A minibinder against a lipocalin-like protein from Flavobacteriaceae

The surface this binder covers is mostly a spread of beta strands, rich in tyrosines and other nonpolar side chains and bordered by loops. It belongs to a lipocalin-like domain-containing protein from Flavobacteriaceae. All structures and binding changes here come from computation, with nothing measured at the bench.

Target sequence: MKNTILLTFIFLLFTSISCEKADGIASELQGNAIIGTWNRIDEIPSGGIREDYRYFDVETLHTFELDGTYTYKVNYYGFKDENLNELMGQSENKGTFEVYNDSVFMRVCENTSWEKGFKPKPETIQLNGEAYGNRFIIKKETLTLYYISYPADAPVQTQMSFKRVE

Starting binder, 70 residues: MELDLTDPKIREELLKEVEKARKEEKKKRGGSSDPIILFKVDFKGFEFEVIPVEAPGQSKDFIFIQPLNN

Folding the sequences together gives this model.
């Protein structure tokens, strides 16, 4: 009896190490300029569906909410000869974030994605909350994130800019 | 002739071919620091377009895979 209770208690403590819901940090984020939604649209040339399909629009959105919730969403828009601007797929990371000085730190807790043809039914995957950070600068309605990318498996200083959605 | 992309085994095999093609694309570019924004994969007689999208600062990209129709 006692040994069973002790093992259960220890097991429950270890299971709480994974990604947790944010709690109680909204007041520290009030007034921070990063709060809100920021997007970026890139046009990707495509050999597409036959010769009538010329490109995708890829929209990426960062959302930082007062309750400490972070969302990163990717929308894939395709063009067909009969249907312009069709949403062909979507991937969304959800998690938590914190701001310290001019850096934002994010922890991804789940992903939900679907795409026409490959994965038409949305699937949600729980993640272990990999943490990462970006230095950021906000000027007027533009958010710039700074990070290291690995385009040829070697580190490259990189930046990406987003516009406030309004 | 039909490929069932809702089958988890088929999806796993396709994803393996996608990663292999991504490596080949990086090799073709000779170590360029330009991001890969589009590449193609042949899988079981079908051609696919793959669009990787960076998540700033994360170790893994998002990918979008679309079959090319004839």
């Amino acid at each position: 009896m006692k040994n069973t209770i002790l093992l259960t208690f220890i097991f429950l403590l270890f299971t709480s190490i994974s990604c947790e819901k944010a709690d109680g940090i909204a007041s520290e984020l009030q007034g921070n300029a990063i709060i809100g939604t920021w997007n970026r649209i890139d046009e990707i040339p495509s050999g597409g569906i036959r010769e009538d399909y010329r490109y995708f629009d890829v929209e990426t959105l960062h959302t930082f909410e007062l309750d400490g919730t972070y969302t990163y969403k990717v929308n894939y828009y395709g063009f067909k000869d009969e249907n312009l601007n069709e949403l062909m797929g979507q991937s969304e990371n959800k998690g938590t974030f914190e701001v310290y000085n001019d850096s934002v730190f994010m922890r991804v807790c789940e992903n939900t994605s679907w795409e026409k043809g490959f994965k038409p039914k949305p699937e949600t995957i729980q993640l272990n909350g990999e943490a990462y950070g970006n230095r950021f600068i906000i000027k007027k309605e533009t958010l710039t994130l700074y990070y290291i990318s690995y385009p040829a498996d070697a580190p490259v200083q990189t930046q990406m800019s987003f516009k406030r959605v309004e | 002739m039909e490929l069932d992309l809702t089958d988890p085994k088929i999806r796993e095999e396709l994803l393996k071919e996608v990663e292999k093609a991504r490596k080949e694309e990086k090799k073709k570019r000779g170590g360029s620091s330009d991001p890969i924004i589009l590449f193609k994969v042949d899988f079981k007689g079908f051609e696919f377009e793959v669009i990787p999208v960076e998540a700033p600062g994360q170790s893994k990209d998002f990918i979008f895979i679309q079959p090319l129709n004839n």

Substitutions are always in the binder. Each mutant is built from and compared with the current lead, initially the starting design.

Say we engineer E54D into the binder. Gain, loss, or no real change in binding? Prediction: Loss. Binder loop residue E54 hydrogen-bonds to target Y147 and rests against it, while its backbone bonds to target Y72. The mutant cannot be placed reliably on the target. Aspartate keeps the charge but is one carbon shorter, so reach probably matters.

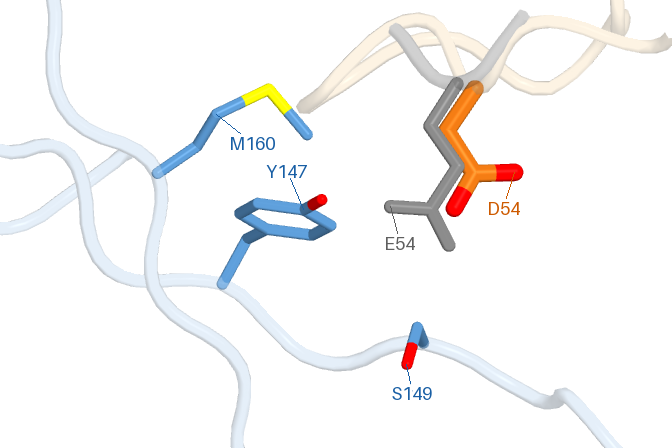
E54D near target Y147, S149 and M160, with the old side chain gray, the new one orange and target residues blue. Throughout, dashed lines are the polar contacts of just the one model drawn; a bond that most other predictions lack is treated as absent in the text.

What is the net effect on binding of L5N+L14F+F62V+N69L? Prediction: A large net loss. In the lead, binder L5 and L14 lie against target F118, strand residue F62 sits among target Y72, V74, S91 and N93, and N69 only grazes target R50. No convincing complex emerges. Losing the F62 ring could leave a gap, but no single substitution can be blamed.

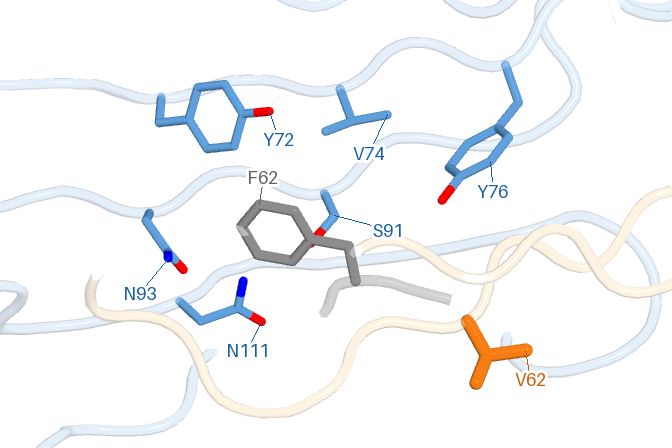
F62V, overlaid on the earlier design's pose, among target Y72, V74, S91 and N93.

Is P35F+L38I+V53I+A55G going to bind the target worse? Prediction: Yes, much worse. Binder V53 nestles against target V58, V74 and Y76, A55 against target Y72, and L38 against target S46; P35 has no lasting contact. The mutant's placement is uncertain. Isoleucine may crowd position 53, and glycine may loosen the neighboring loop.

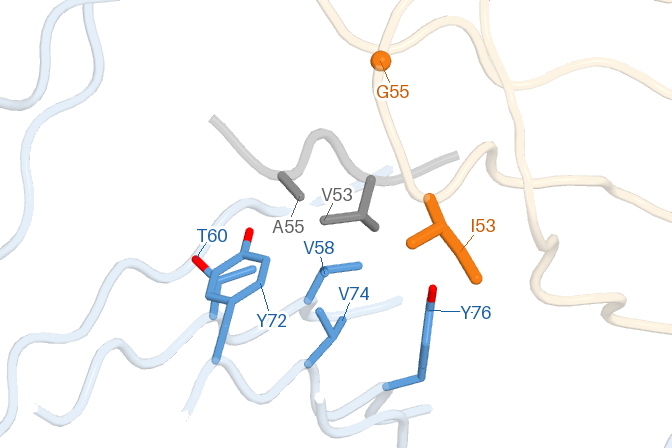
V53I and A55G, overlaid on the earlier design's pose, near target V58, Y72, V74 and Y76.

Would L14F alone leave the binder binding any differently? Prediction: Yes, more weakly. Binder L14, in the helix, joins L5 and L15 around target F118, and with phenylalanine there the model finds no dependable binding mode. Aromatic rings can pair well, but this cluster may lack room for another.

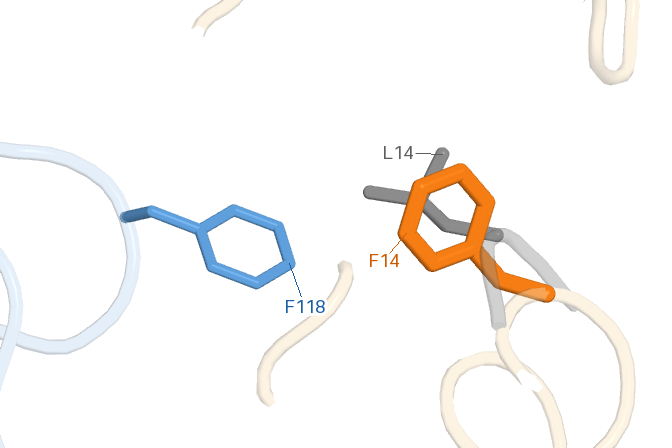
L14F beside target F118.

Is E54Q+I63R+L68A+N70D an upgrade for binding? Prediction: No, a steep downgrade, with no trustworthy pose. Binder I63 only brushes target Y76 and E115, and L68 and N70 have no regular partners. Glutamine keeps the length of E54 but drops its charge, perhaps weakening the bond to target Y147, though the other substitutions could equally be responsible.

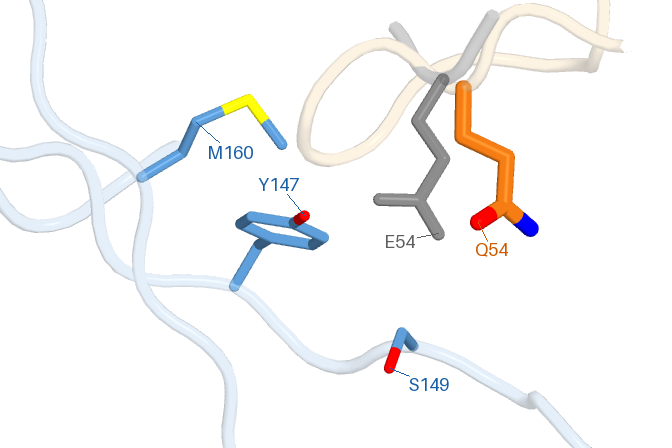
E54Q near target Y147, S149 and M160.

Suppose we introduce S32L+E49H+F64I. Does binding rise, fall or hold? Prediction: It falls sharply. Binder F64 lies against target Y76, M88, G89 and E115, E49 hydrogen-bonds to target S46 and the G47 backbone, and S32 is peripheral. The mutant's position is unresolved. Isoleucine probably cannot cover the patch that the broad ring does, and histidine may miss the hydrogen bonds.

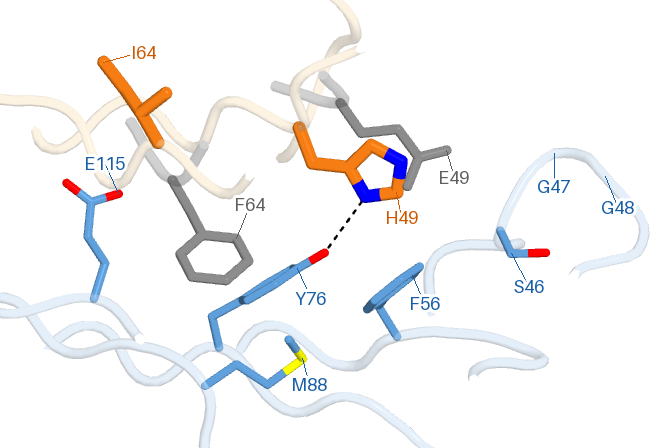
F64I and E49H with target S46, G47, Y76, M88 and E115.

What is the net effect of S33L+D34M+E54Y+G57F? Prediction: A net loss in binding. Binder loop residues S33 and D34 skim target P151, and G57 skims target Y132, N134 and Y147. All become bulkier as E54 gives up its carboxylate, and no reliable pose results. Crowding is plausible, as is losing the bond to target Y147.

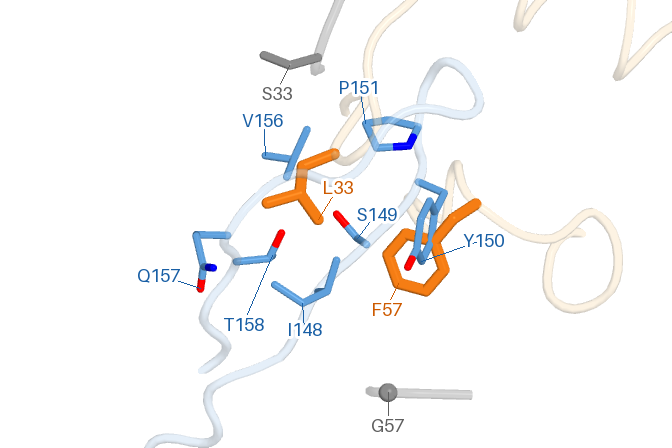
G57F and S33L, overlaid on the earlier design's pose, near target S149, P151, V156 and T158.

Will L14V+K26R+K27R+G31L bind worse? Prediction: No, better, and it becomes the current lead. Binder V14 keeps the contact with target F118. The salt bridge to target D153 passes from binder position 26 to the previously unengaged 27, and L31 lightly touches more of that target loop than glycine did.

Elsewhere, binder P35 gains target M160, and I36 gains target D42 and I44. Binder I37 leaves target I44, and the hydrogen bonds from binder E49 to target S46 and from the binder E54 backbone to target Y72 disappear. The interface seems to resettle, with no single substitution earning the credit.

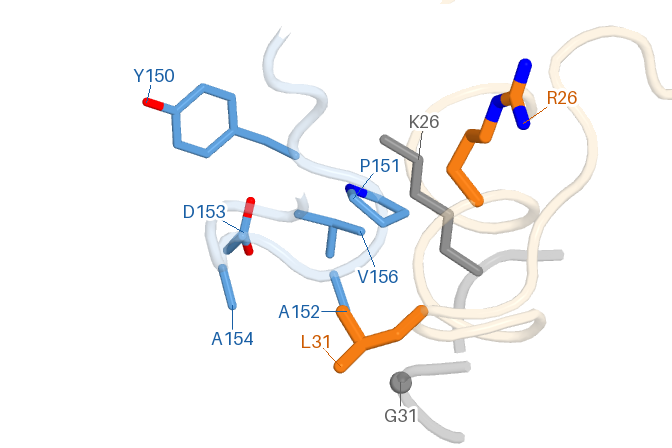
K26R and G31L beside target P151, A152, D153, A154 and V156.

Would Q66M change how the binder binds? Prediction: Yes, it binds more strongly, and the substitution is carried forward. Binder strand position 66 rests on target M88 both before and after, so the list of partners does not explain the gain. A flexible, nonpolar methionine may simply suit that neighbor better than an amide does.

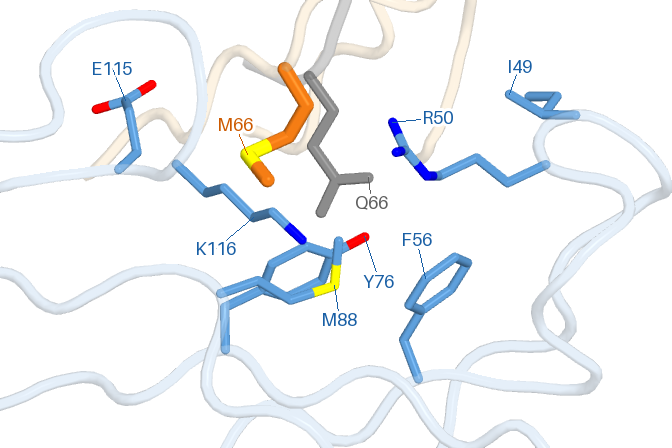
Q66M near target F56, Y76, M88 and K116.

Is L5F+Q58N+L68W an upgrade over the current lead? Prediction: No, a major downgrade in binding. Binder loop residue Q58 now hydrogen-bonds to target Y70 and N93 and lies against target Y70, Y72 and V108; the shorter N58 rests on target Y132 instead. Binder W68 gives up leucine's packing with target I49 and R50, while F5 retains target F118. Binder E49 gains hydrogen bonds, but E54 loses its bond to target Y147. The lost polar anchors probably contribute.

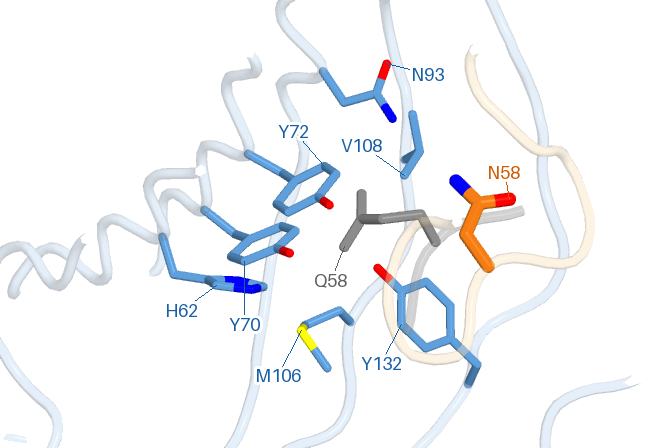
Q58N among target Y70, Y72, N93, V108 and Y132.

Say we engineer in S33P+E49M+I65V. Gain, loss, or no real change in binding? Prediction: Gain, making this the current lead. Binder P33 settles onto target V156 and T158, which serine hardly reached. Binder M49, in a strand, trades glutamate's salt bridge with target R50 and hydrogen bond to target Y76 for nonpolar contact with target F56, keeping target I49. Binder V65 preserves the backbone bond to target E115 and packing with target F118. Added nonpolar contact may outweigh the polar losses.

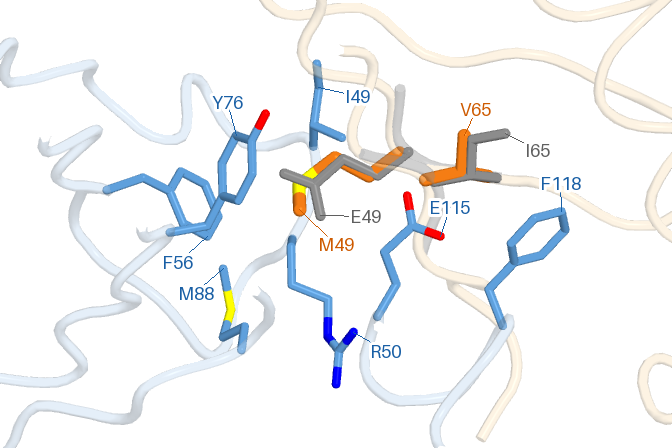
E49M and I65V with target I49, R50, F56, Y76, E115 and F118.

What is the net effect on binding of M49Q? Prediction: A net loss. Binder Q49 still touches target I49 and F56 and adds target R50, but binder L38 loses target S46 and binder I51 loses target Y76. Glutamine is close to methionine in size, so the result suggests that this spot prefers a nonpolar side chain.

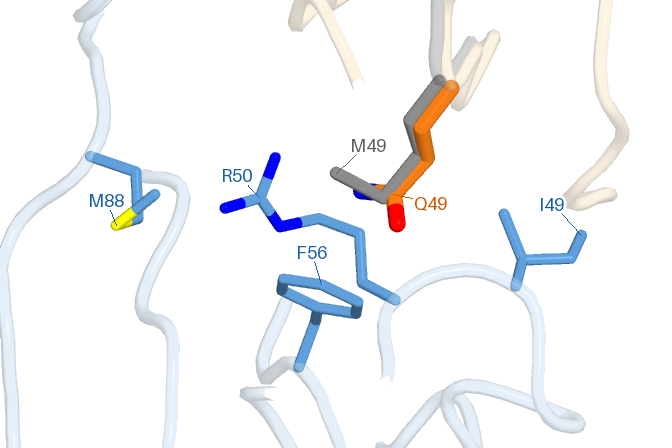
M49Q near target I49, R50, F56 and M88.

Is I36T+F48M+I51E going to bind worse? Prediction: Yes, far worse. In the lead, binder I36 covers target D42, I44 and V58, F48 meets target F118, and I51 lies on target F56 and Y76. The model cannot settle on a complex for the mutant. Burying a charge at position 51 is a likely cost, though it is not tested alone.

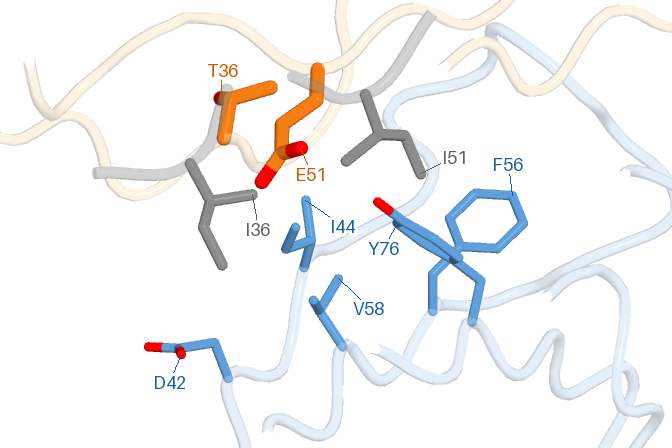
I36T and I51E, overlaid on the earlier design's pose, near target D42, I44, F56, V58 and Y76.

Would S59F+F62Y+V65G make any difference to binding? Prediction: Yes, it is much weaker. Binder F59 gains packing with target V108 and L127, but Y62 holds none of phenylalanine's contacts, and G65 loses the backbone bond to target E115 and most contact with target F118. The salt bridges to target E123 and D153 also vanish. The added hydroxyl may fit poorly, and glycine may destabilize the strand.

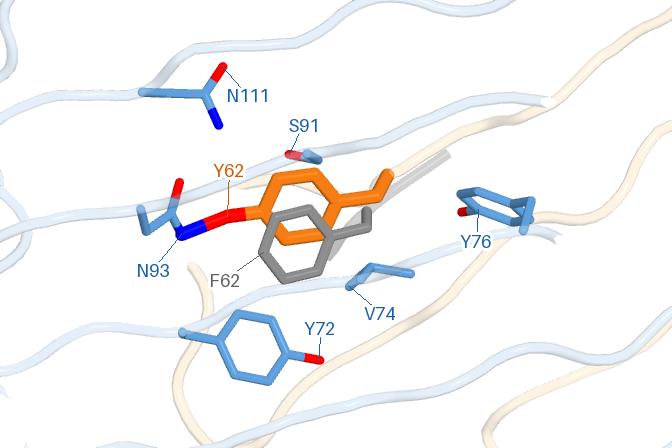
F62Y among target Y72, V74, S91 and N93.

Is F39Y+K40Q+G57A an upgrade for binding? Prediction: No, a downgrade. Binder positions 39 and 40 only graze target I49 either way. Binder A57 touches target Y132 but lacks glycine's backbone hydrogen bond to target N134, while binder Q58 slips off target Y70 and V108, and P35 off target M160. Even a methyl group may displace this loop, although its effect is not isolated.

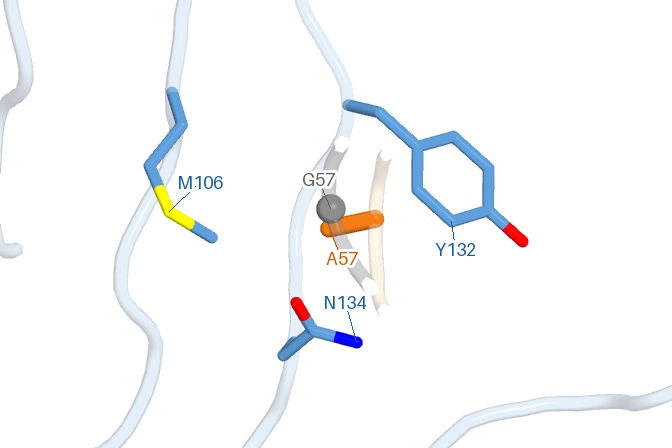
G57A near target M106, Y132 and N134.

Suppose we make P67A. Does binding rise, fall or hold? Prediction: It falls. Binder P67 lies on target G117 and F118, and its backbone hydrogen-bonds to target R50. Alanine replaces these contacts with a backbone bond to target G117. Farther off, binder R27 loses target D153, and P33 loses target V156 and T158. Proline's rigid ring may help hold the whole binder in position.

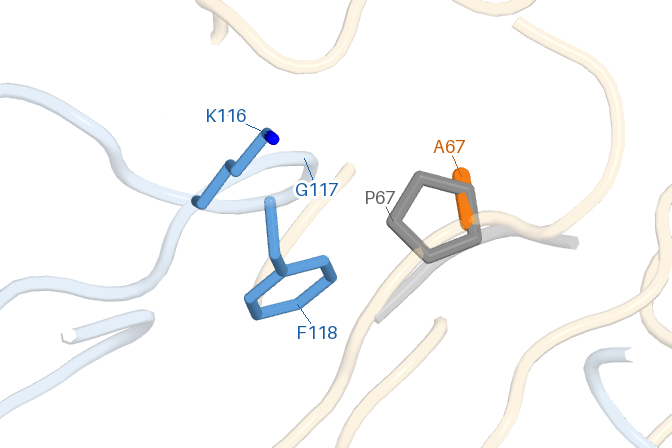
P67A beside target K116, G117 and F118.

The best design overall carries L14V+K26R+K27R+G31L+S33P+E49M+I65V+Q66M. It has a confidently modelled interface and is predicted to bind far better than the starting design.

Final binder: MELDLTDPKIREEVLKEVEKARKEERRKRGLSPDPIILFKVDFKGFEFMVIPVEAPGQSKDFIFVMPLNN

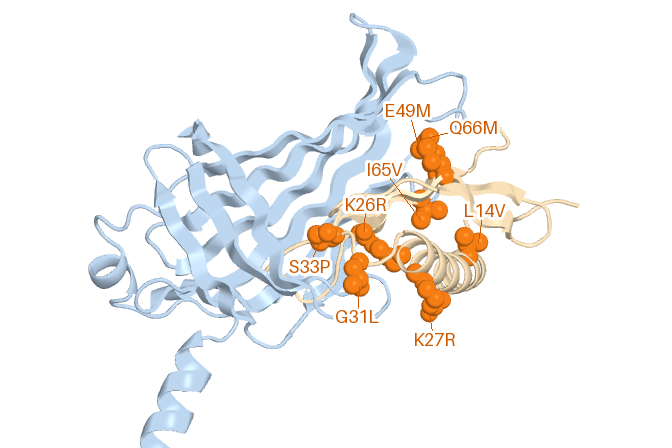
The final complex, with the target pale blue, the binder pale orange and side chains that differ from the start as orange spheres.

The predictions favor a largely nonpolar face with well-placed polar anchors. Single substitutions give the clearest guidance: methionine over glutamine at binder 49 and 66, against target I49, F56 and M88; glutamate over aspartate at binder 54, reaching target Y147; proline at binder 67; and an aliphatic side chain over phenylalanine at binder 14, beside target F118.

Combined mutants suggest, less firmly, keeping binder F62 and F64 on the target's tyrosine-rich strands, with nonpolar residues at binder 36, 51, 53 and 65. They also favor binder G57 and Q58 for hydrogen bonds to target N134, Y70 and N93, P33 against target V156, and a positive side chain facing target D153. The changes to avoid appear to be shortened polar anchors, extra bulk in snug sites, and polar or charged groups in the nonpolar patches.